Reading substitutions in a minibinder for a putative gamma-glutamylcyclotransferase

The target is a putative gamma-glutamylcyclotransferase from Mesangiospermae.

Target sequence: MAGVSEFHKVFVYGSLLADDVVRVLLNRIPQSSTAILNGFHRFSIRGCVYPAILPVPKQQVIGKVLFGITDPELDILDTFEDVEYRRTMVEVSLMDNTEKLQAYAYVWCDKDDPNLFGEWDFEEWKRTHMNDFLKMTTGFMEELELPESKPRVATYESFFQPDGNPSSTP

Starting binder: SMSRRERRRRRLRILKRIFQLAIILKEMLQSPDPDTRELGRRMLKIVRALFKSLLEARERLDGGDEEEDEIEEEVDAFMAALA

The predicted pose of the binder on its target:
């Protein structure tokens, strides 16, 4: 690579609000600050545990900005968010000092998606889904980093088992 | 034909969606309704089988493109049914 990677700011509003998820994806926890994205709404998605945002006048999304994101890290986030989101430059306001800055956000591609509904709740997600989401994210990173290796069997099998006293699997 | 990078990215997409379905189905296992719990167990077995098929397709010399297409179609159908 010929030059130094550019450093990016990324506004996160869903599962990436959880430091443990970010640590699994990036192998570090970037510096961050609480921020507001005006003119957007954070929807729940039928059939998914993660949220989507789209422009909606007079609404806002409270999240955080991750600072110092490198090009390779941004590529990991792009791969994790996949084709359902488009990485979009937006303006956010830091809650600490009202400073406005430009950051990337992952905005839902289908603006007329009938599966978007309600308002996604991070604390409910953290209580009910985060542990399983962390296992999924760990398996995702194992496949991303070592695609020729077989995934760890214990990680994947425990993910599909019910908690508590698991039954034998056929 | 797909490049190596494109096949990896496709597998990661399918993998993420399979795990997403499994998370939802595991929530059904906590339902107070026994019929909902049984449906969740049955669907989770199918999703687990899709996951194992994806791992087998990954190991093939040509990357298992046809099998991954079939897996992706079935995953998409599950996601639509849960929507």
């Amino acid at each position: 690579m010929a030059g130094v990677s550019e450093f990016h700011k990324v506004f996160v509003y869903g599962s990436l609000l959880a430091d443990d998820v970010v640590r699994v994806l990036l192998n570090r926890i970037p510096q961050s600050s609480t921020a507001i994205l005006n003119g957007f709404h954070r929807f729940s998605i039928r059939g998914c545990v993660y949220p989507a945002i789209l422009p909606v006048p007079k609404q806002q999304v409270i999240g955080k900005v991750l600072f110092g994101i490198t090009d390779p890290e941004l590529d990991i986030l792009d791969t994790f968010e996949d084709v359902e989101y488009r990485r979009t430059m937006v303006e956010v306001s830091l809650m600490d000092n009202t400073e406005k800055l430009q950051a990337y956000a992952y905005v839902w591609c289908d603006k007329d998606d009938p599966n978007l509904f309600g308002e996604w709740d991070f604390e409910e997600w953290k209580r009910t889904h985060m542990n399983d989401f962390l296992k999924m994210t760990t398996g995702f990173m194992e496949e991303l980093e070592l695609p020729e290796s077989k995934p760890r069997v214990a990680t994947y099998e425990s993910f599909f088992q019910p908690d508590g006293n698991p039954s034998s699997t056929p | 034909s797909m490049s190596r990078r494109e096949r990896r990215r496709r597998r990661l997409r399918i993998l993420k969606r399979i795990f997403q379905l499994a998370i939802i189905l595991k929530e059904m296992l906590q339902s107070p309704d026994p019929d909902t719990r049984e449906l969740g167990r049955r669907m989770l077995k199918i999703v687990r089988a899709l996951f194992k098929s994806l791992l087998e397709a990954r190991e093939r010399l040509d990357g298992g493109d046809e099998e991954e297409d079939e897996i992706e179609e079935e995953v998409d159908a599950f996601m639509a049914a849960l929507a």

All structures and rankings here come from computed predictions, with no binding measured.

Q: How does the starting binder fare with histidine in place of Lys16 and methionine in place of Leu44?

A: It ranks lower. The binder's Lys16 lies against target Tyr50 and hydrogen-bonds to the backbone of Phe80, while its Leu44 touches target Phe160. The mutant cannot be docked reliably. Histidine may be too short to make lysine's bond, but the two effects cannot be separated. The starting design remains the baseline.

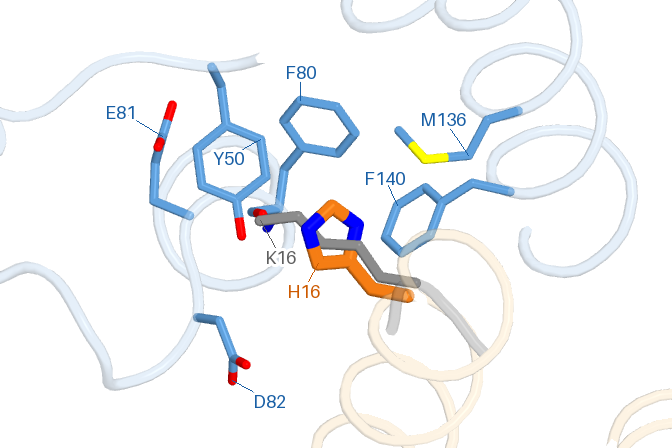
Histidine in place of Lys16 near target Tyr50 and Phe80, with the old side chain gray, the new one orange and target residues blue. Throughout, dashed lines are the polar contacts of just the one model drawn; the discussion ignores those that don't recur across predictions.

Q: What about glutamine in place of Arg9, with tryptophan in place of Arg58?

A: The ranking holds about level, so the baseline stays. Gln9 only grazes target Thr79, where arginine rested. Trp58 gives up contact with target Pro151 and a salt bridge to Glu143. New contacts, including binder Leu55 against target Tyr156, may compensate.

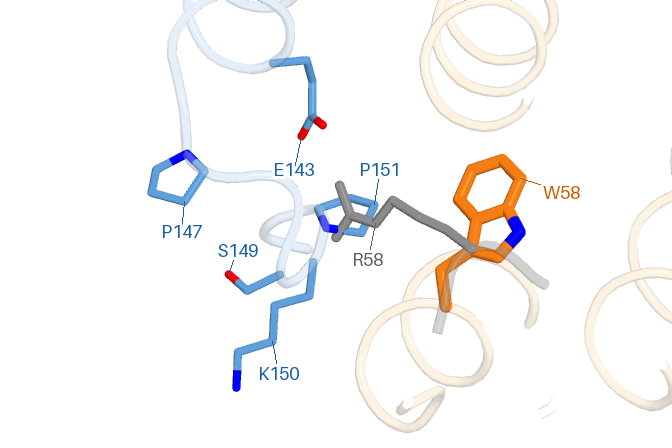
Tryptophan in place of Arg58, with target Glu143 and Pro151.

Q: What does arginine in place of Lys52 do?

A: The mutant ties with the baseline and is set aside. Arginine forms a salt bridge to target Glu157, where lysine had no lasting contact. Exposed charge pairs often add little, since water already satisfies both partners.

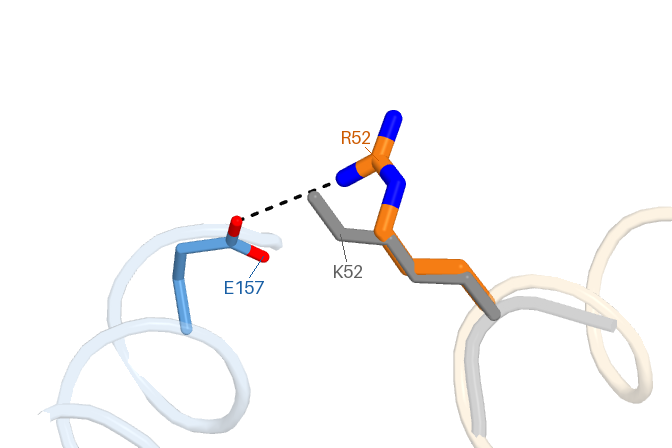
Arginine in place of Lys52, with target Glu157.

Q: And tyrosine in place of Leu44?

A: It ranks about the same and is not kept. Tyrosine preserves the contact with target Phe160, hydrogen-bonds to its backbone and reaches Pro166. This position in the second helix seems to tolerate a larger side chain without rewarding it.

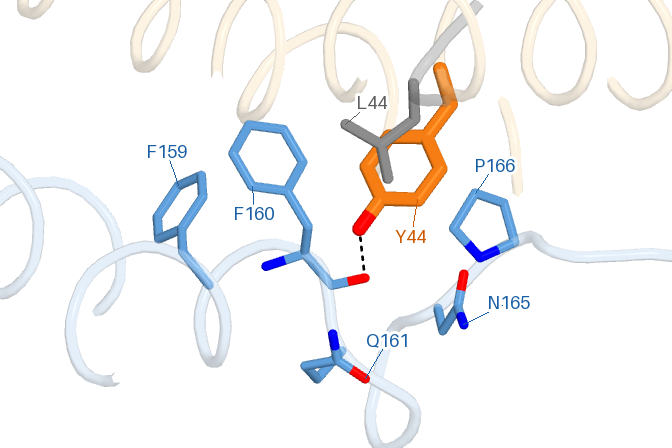
Tyrosine in place of Leu44, with target Phe160 and Pro166.

Q: Where does valine in place of Arg9 rank?

A: Roughly alongside the baseline, which stands. The short valine loses touch with target Thr79. Together with the glutamine mutant, this suggests that the contact contributes little.

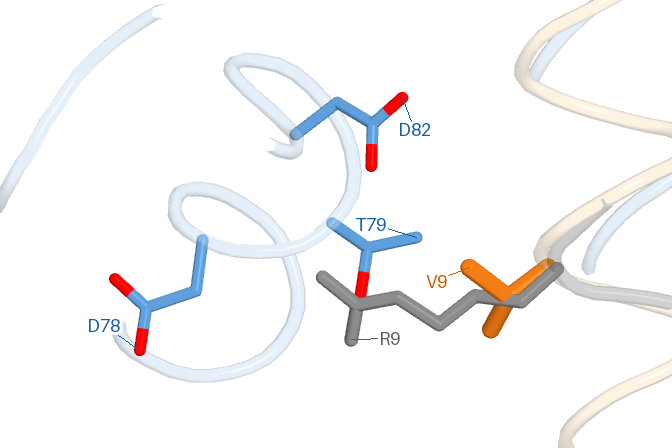
Valine in place of Arg9, with target Thr79 and Asp82.

Q: What follows from asparagine in place of Gln20?

A: The mutant ranks higher and becomes the baseline. From the first helix, glutamine lies against the target loop at Cys48, Val49 and Tyr50. Asparagine keeps the Tyr50 contact and hydrogen-bonds to the backbone of Gly47 and Val49. Being one carbon shorter probably puts its amide at the right distance from the loop's polar groups.

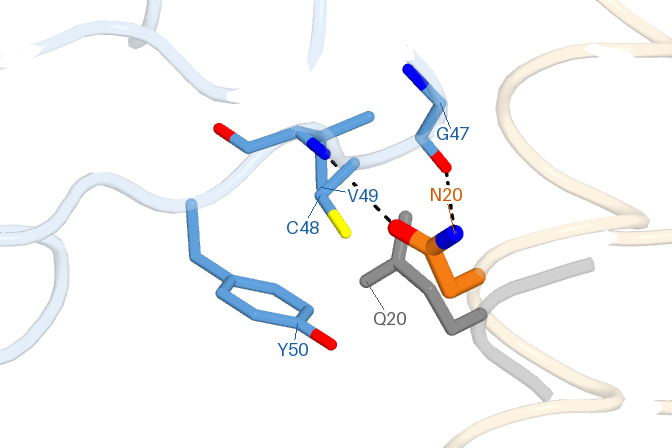
Asparagine in place of Gln20, with the target loop from Gly47 to Tyr50.

Q: How does the Asn20 baseline respond to lysine in place of Leu82?

A: Its rank hardly moves, and leucine stays. Either side chain, sitting in the third helix, merely brushes target Gly47, so the new charge has little to engage.

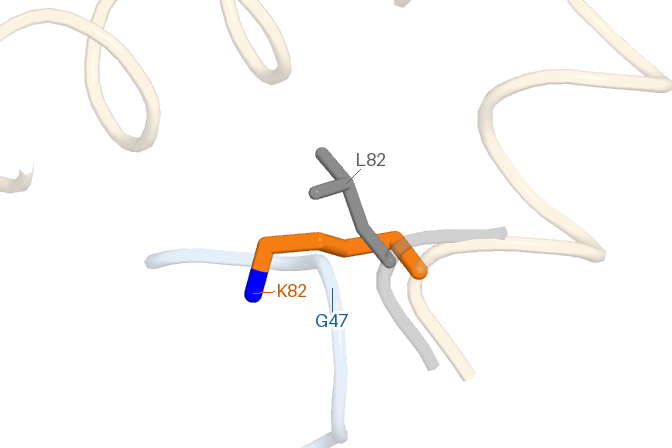
Lysine in place of Leu82, with target Gly47.

Q: What happens with methionine in place of Ile23?

A: This ranks higher, and Met23 joins Asn20 in the baseline. Both side chains touch target Val49, Asp132 and Phe133, but methionine trades His129 for Phe159. The binder's Asn20 and Ile24 also add contacts with the nearby target loop. A flexible, unbranched chain plausibly fits this largely hydrophobic patch better.

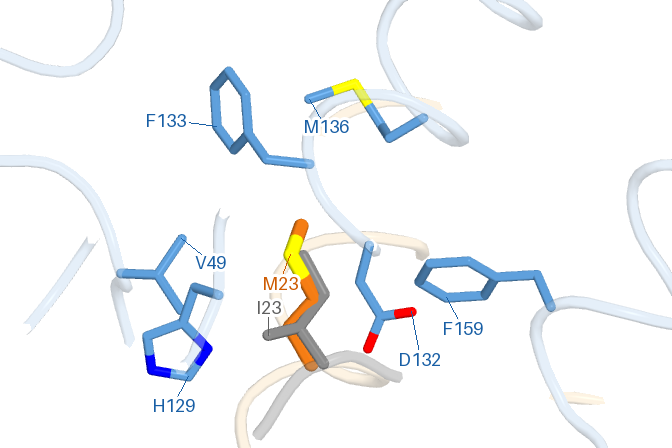
Methionine in place of Ile23, with target Val49, His129, Asp132, Phe133 and Phe159.

Q: With Asn20 and Met23 present, what does arginine in place of Lys52 do?

A: Again the ranking is essentially unchanged, and lysine stays. The salt bridge to target Glu157 reappears, so in both backgrounds it forms without a predicted benefit.

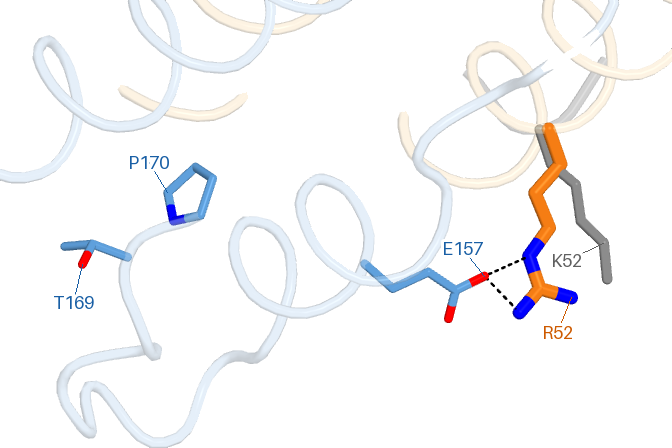
Arginine in place of Lys52, with target Glu157, Thr169 and Pro170.

Q: What about tryptophan in place of Arg8, with leucine in place of Lys16?

A: The mutant ranks far lower and is dropped. In the baseline, binder Arg8 hydrogen-bonds to the backbone of target Leu144, and Lys16 bonds to that of Phe80 while touching Tyr50 and Met136. No dependable binding arrangement emerges for the mutant. Leucine cannot supply lysine's bond, and both mutants lacking Lys16 lose a clear placement. That casts suspicion on position 16, though each carries another substitution.

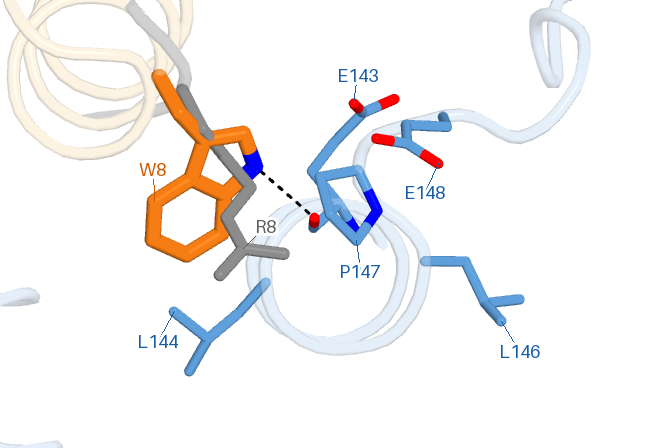
Tryptophan in place of Arg8, with target Glu143, Leu144 and Glu148.

Q: How does glutamate in place of Arg8 compare?

A: It ranks about level and is not adopted. Glu8 rests on target Pro147 instead of bonding to Leu144, and binder Arg11 loses its salt bridge to target Glu143. Tolerance of this charge reversal points further toward Lys16 in the previous mutant, although tryptophan's bulk could also matter.

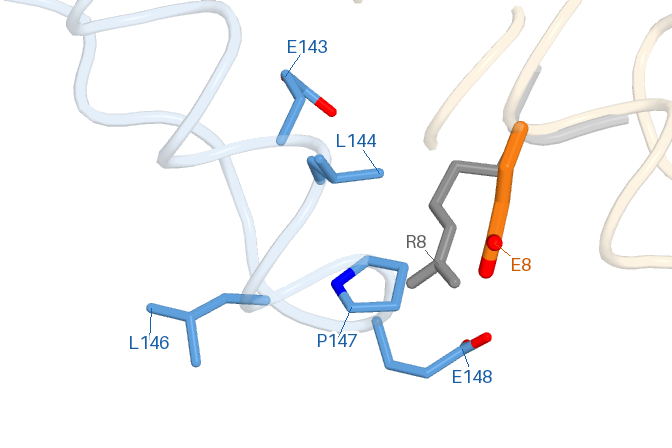
Glutamate in place of Arg8, with target Leu144 and Pro147.

Q: What is the effect of leucine in place of Phe19?

A: There is little change in rank, and phenylalanine is retained. Leucine keeps the contacts with target Met136, Tyr156 and Phe159 and also touches Phe160. This cluster appears to accept a sizeable hydrophobic side chain with or without a ring.

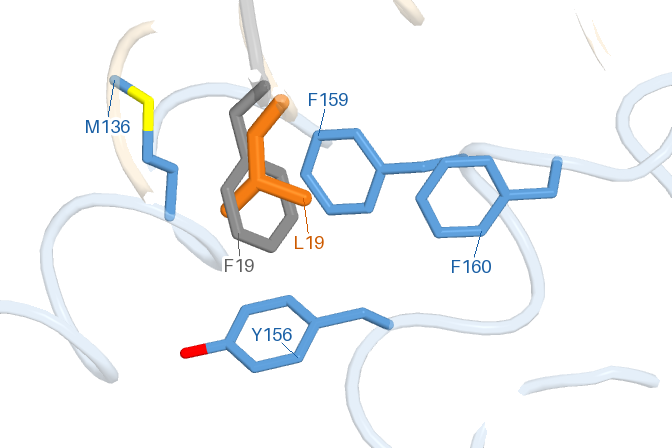
Leucine in place of Phe19, with target Met136, Tyr156, Phe159 and Phe160.

Q: How does valine in place of Leu12 fare alongside histidine in place of Leu82?

A: The pair ranks lower, leaving the baseline intact. Val12 touches the same target residues as leucine, Phe140, Glu143 and Leu144, while His82 loses a faint contact with Gly47. The contacts do not explain the drop. Valine may fill its site less fully, but neither substitution is tested alone.

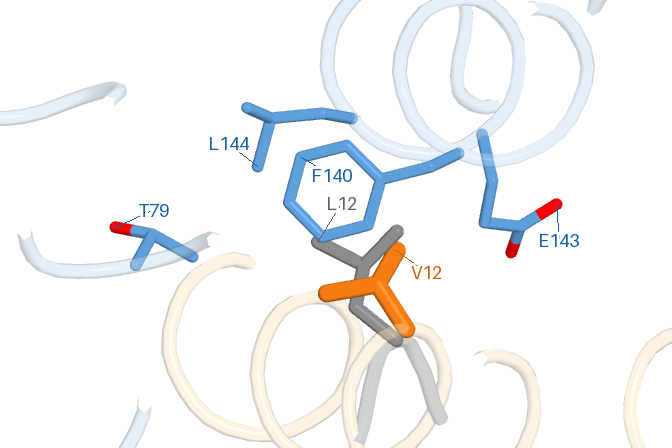
Valine in place of Leu12, with target Phe140, Glu143 and Leu144.

Q: What does asparagine in place of Leu15 do?

A: The mutant ranks about the same and is not carried forward. Leucine touches target Tyr156, whereas the polar asparagine finds no steady partner. The binder shifts, with its Lys16 gaining a salt bridge to target Glu84 and its Phe19 leaving Tyr156 for Val49 and Asp132. These gains may offset the losses.

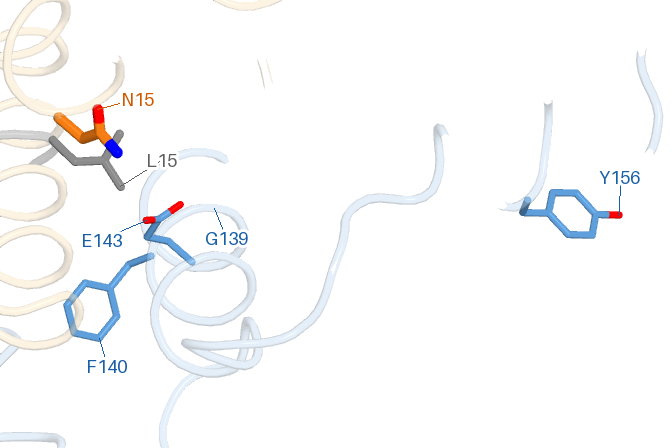
Asparagine in place of Leu15, with target Gly139, Phe140, Glu143 and Tyr156.

Q: And alanine in place of Arg48?

A: It ranks higher, so Ala48 enters the baseline. Alanine still touches target Phe160 from the second helix, and the binder's Ile18 and Val47 now meet that ring too, although Met23 loses target Phe159. Removing a long, charged side chain may let the ring settle among hydrophobic neighbors.

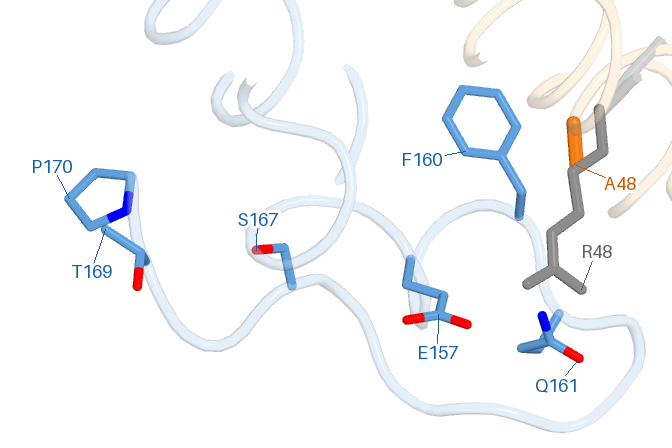
Alanine in place of Arg48, with target Glu157, Phe160 and Gln161.

Q: What comes of phenylalanine in place of Arg11, with methionine in place of Leu55?

A: They rank even with the baseline, and neither is kept. Phe11 leans on target Glu143, replacing a salt bridge, while Met55 keeps the contact with target Val153 and adds Pro151. The changes may be small or may cancel.

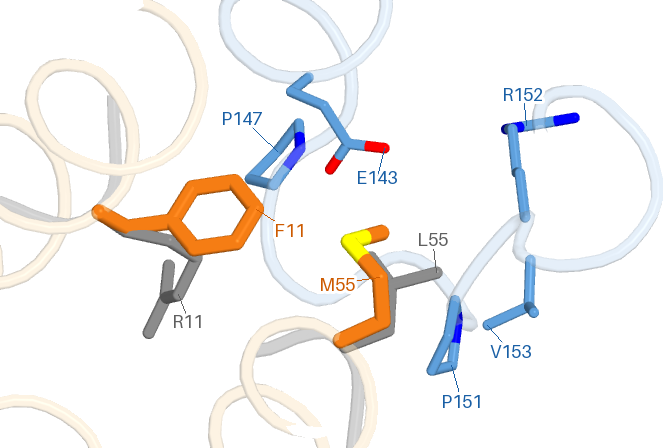
Methionine in place of Leu55 and phenylalanine in place of Arg11, with target Glu143, Pro151 and Val153.

Q: How does alanine in place of Ile18 rank?

A: Lower, so isoleucine stays. Ile18 rests against target Phe160, while alanine touches Tyr156 instead. The binder's Phe19 also loses Tyr156, and its Asn20 loses the bond to target Gly47. Despite new contacts elsewhere, isoleucine's bulk seems to help seat the first helix.

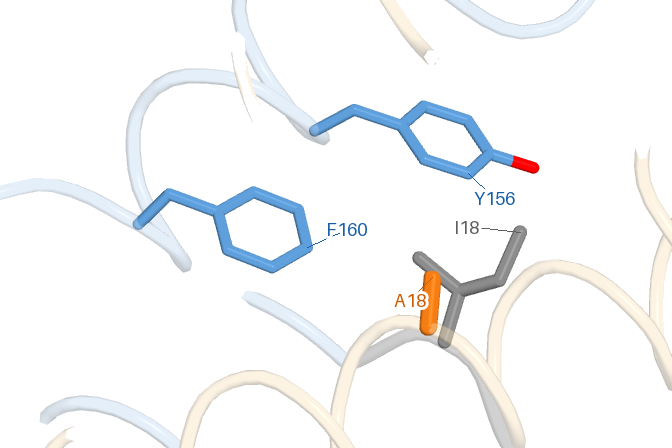
Alanine in place of Ile18, with target Tyr156 and Phe160.

Q: What happens with phenylalanine in place of Leu15 and lysine in place of Gln30?

A: The mutant ranks higher and becomes the baseline. In the preceding baseline, Leu15 only skims the target helix, whereas Phe15 lies against Met136, Gly139 and Phe140. Glycine's lack of a side chain plausibly leaves room for the ring. Neither residue at binder position 30 contacts the target steadily, making Phe15 the likelier cause, though no mutant isolates it.

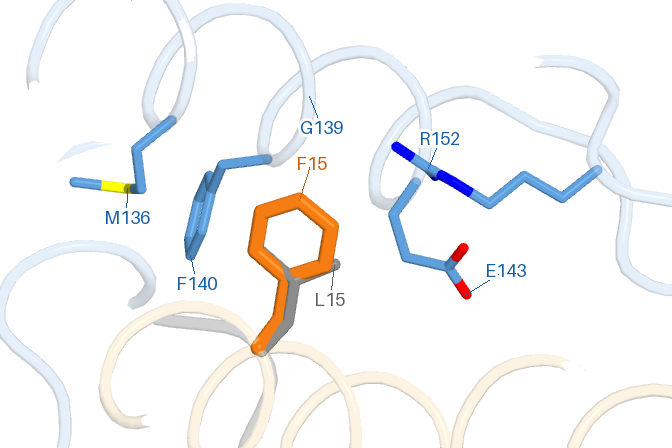
Phenylalanine in place of Leu15, with target Met136, Gly139 and Phe140.

This last baseline is the best design overall. It carries Phe15, Asn20, Met23, Lys30 and Ala48, ranks far higher than the start and has a confidently predicted interface.

Final binder: SMSRRERRRRRLRIFKRIFNLAMILKEMLKSPDPDTRELGRRMLKIVAALFKSLLEARERLDGGDEEEDEIEEEVDAFMAALA

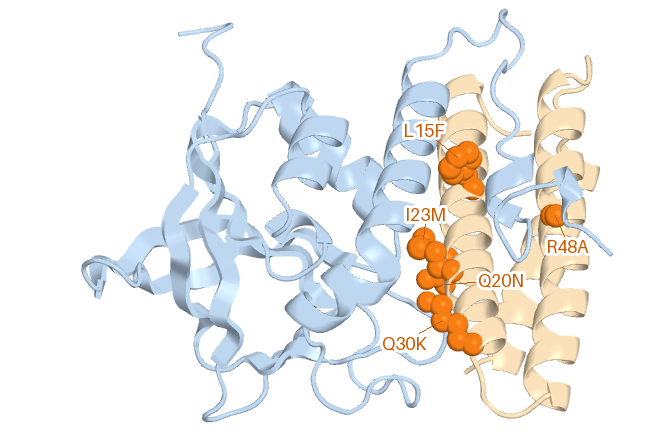
The final complex, with the target pale blue, the binder pale orange and side chains that differ from the start as orange spheres.

Q: What does this target want from a binder?

A: The predictions favor a first helix that combines hydrophobic packing with hydrogen bonds to the target's backbone. The binder's Leu12 covers target Phe140 and Leu144, its Phe15 lies over Gly139, and its flexible Met23 meets Val49 and Phe133. Binder position 19 takes phenylalanine or leucine against the target's aromatic cluster. Around target Phe160, the favored arrangement is a bulky hydrophobic residue at binder position 18 and a small one at 48.

For the backbone bonds, the predictions favor a short amide at binder position 20, facing target Gly47 and Val49, and probably lysine at 16, reaching target Phe80. They argue against cutting Ile18 down to alanine and, less certainly, against replacing Lys16 or shortening Leu12. Charge changes at binder positions 8, 9, 11 and 58, and an added salt bridge from 52, bring no predicted gain in the mutants tried.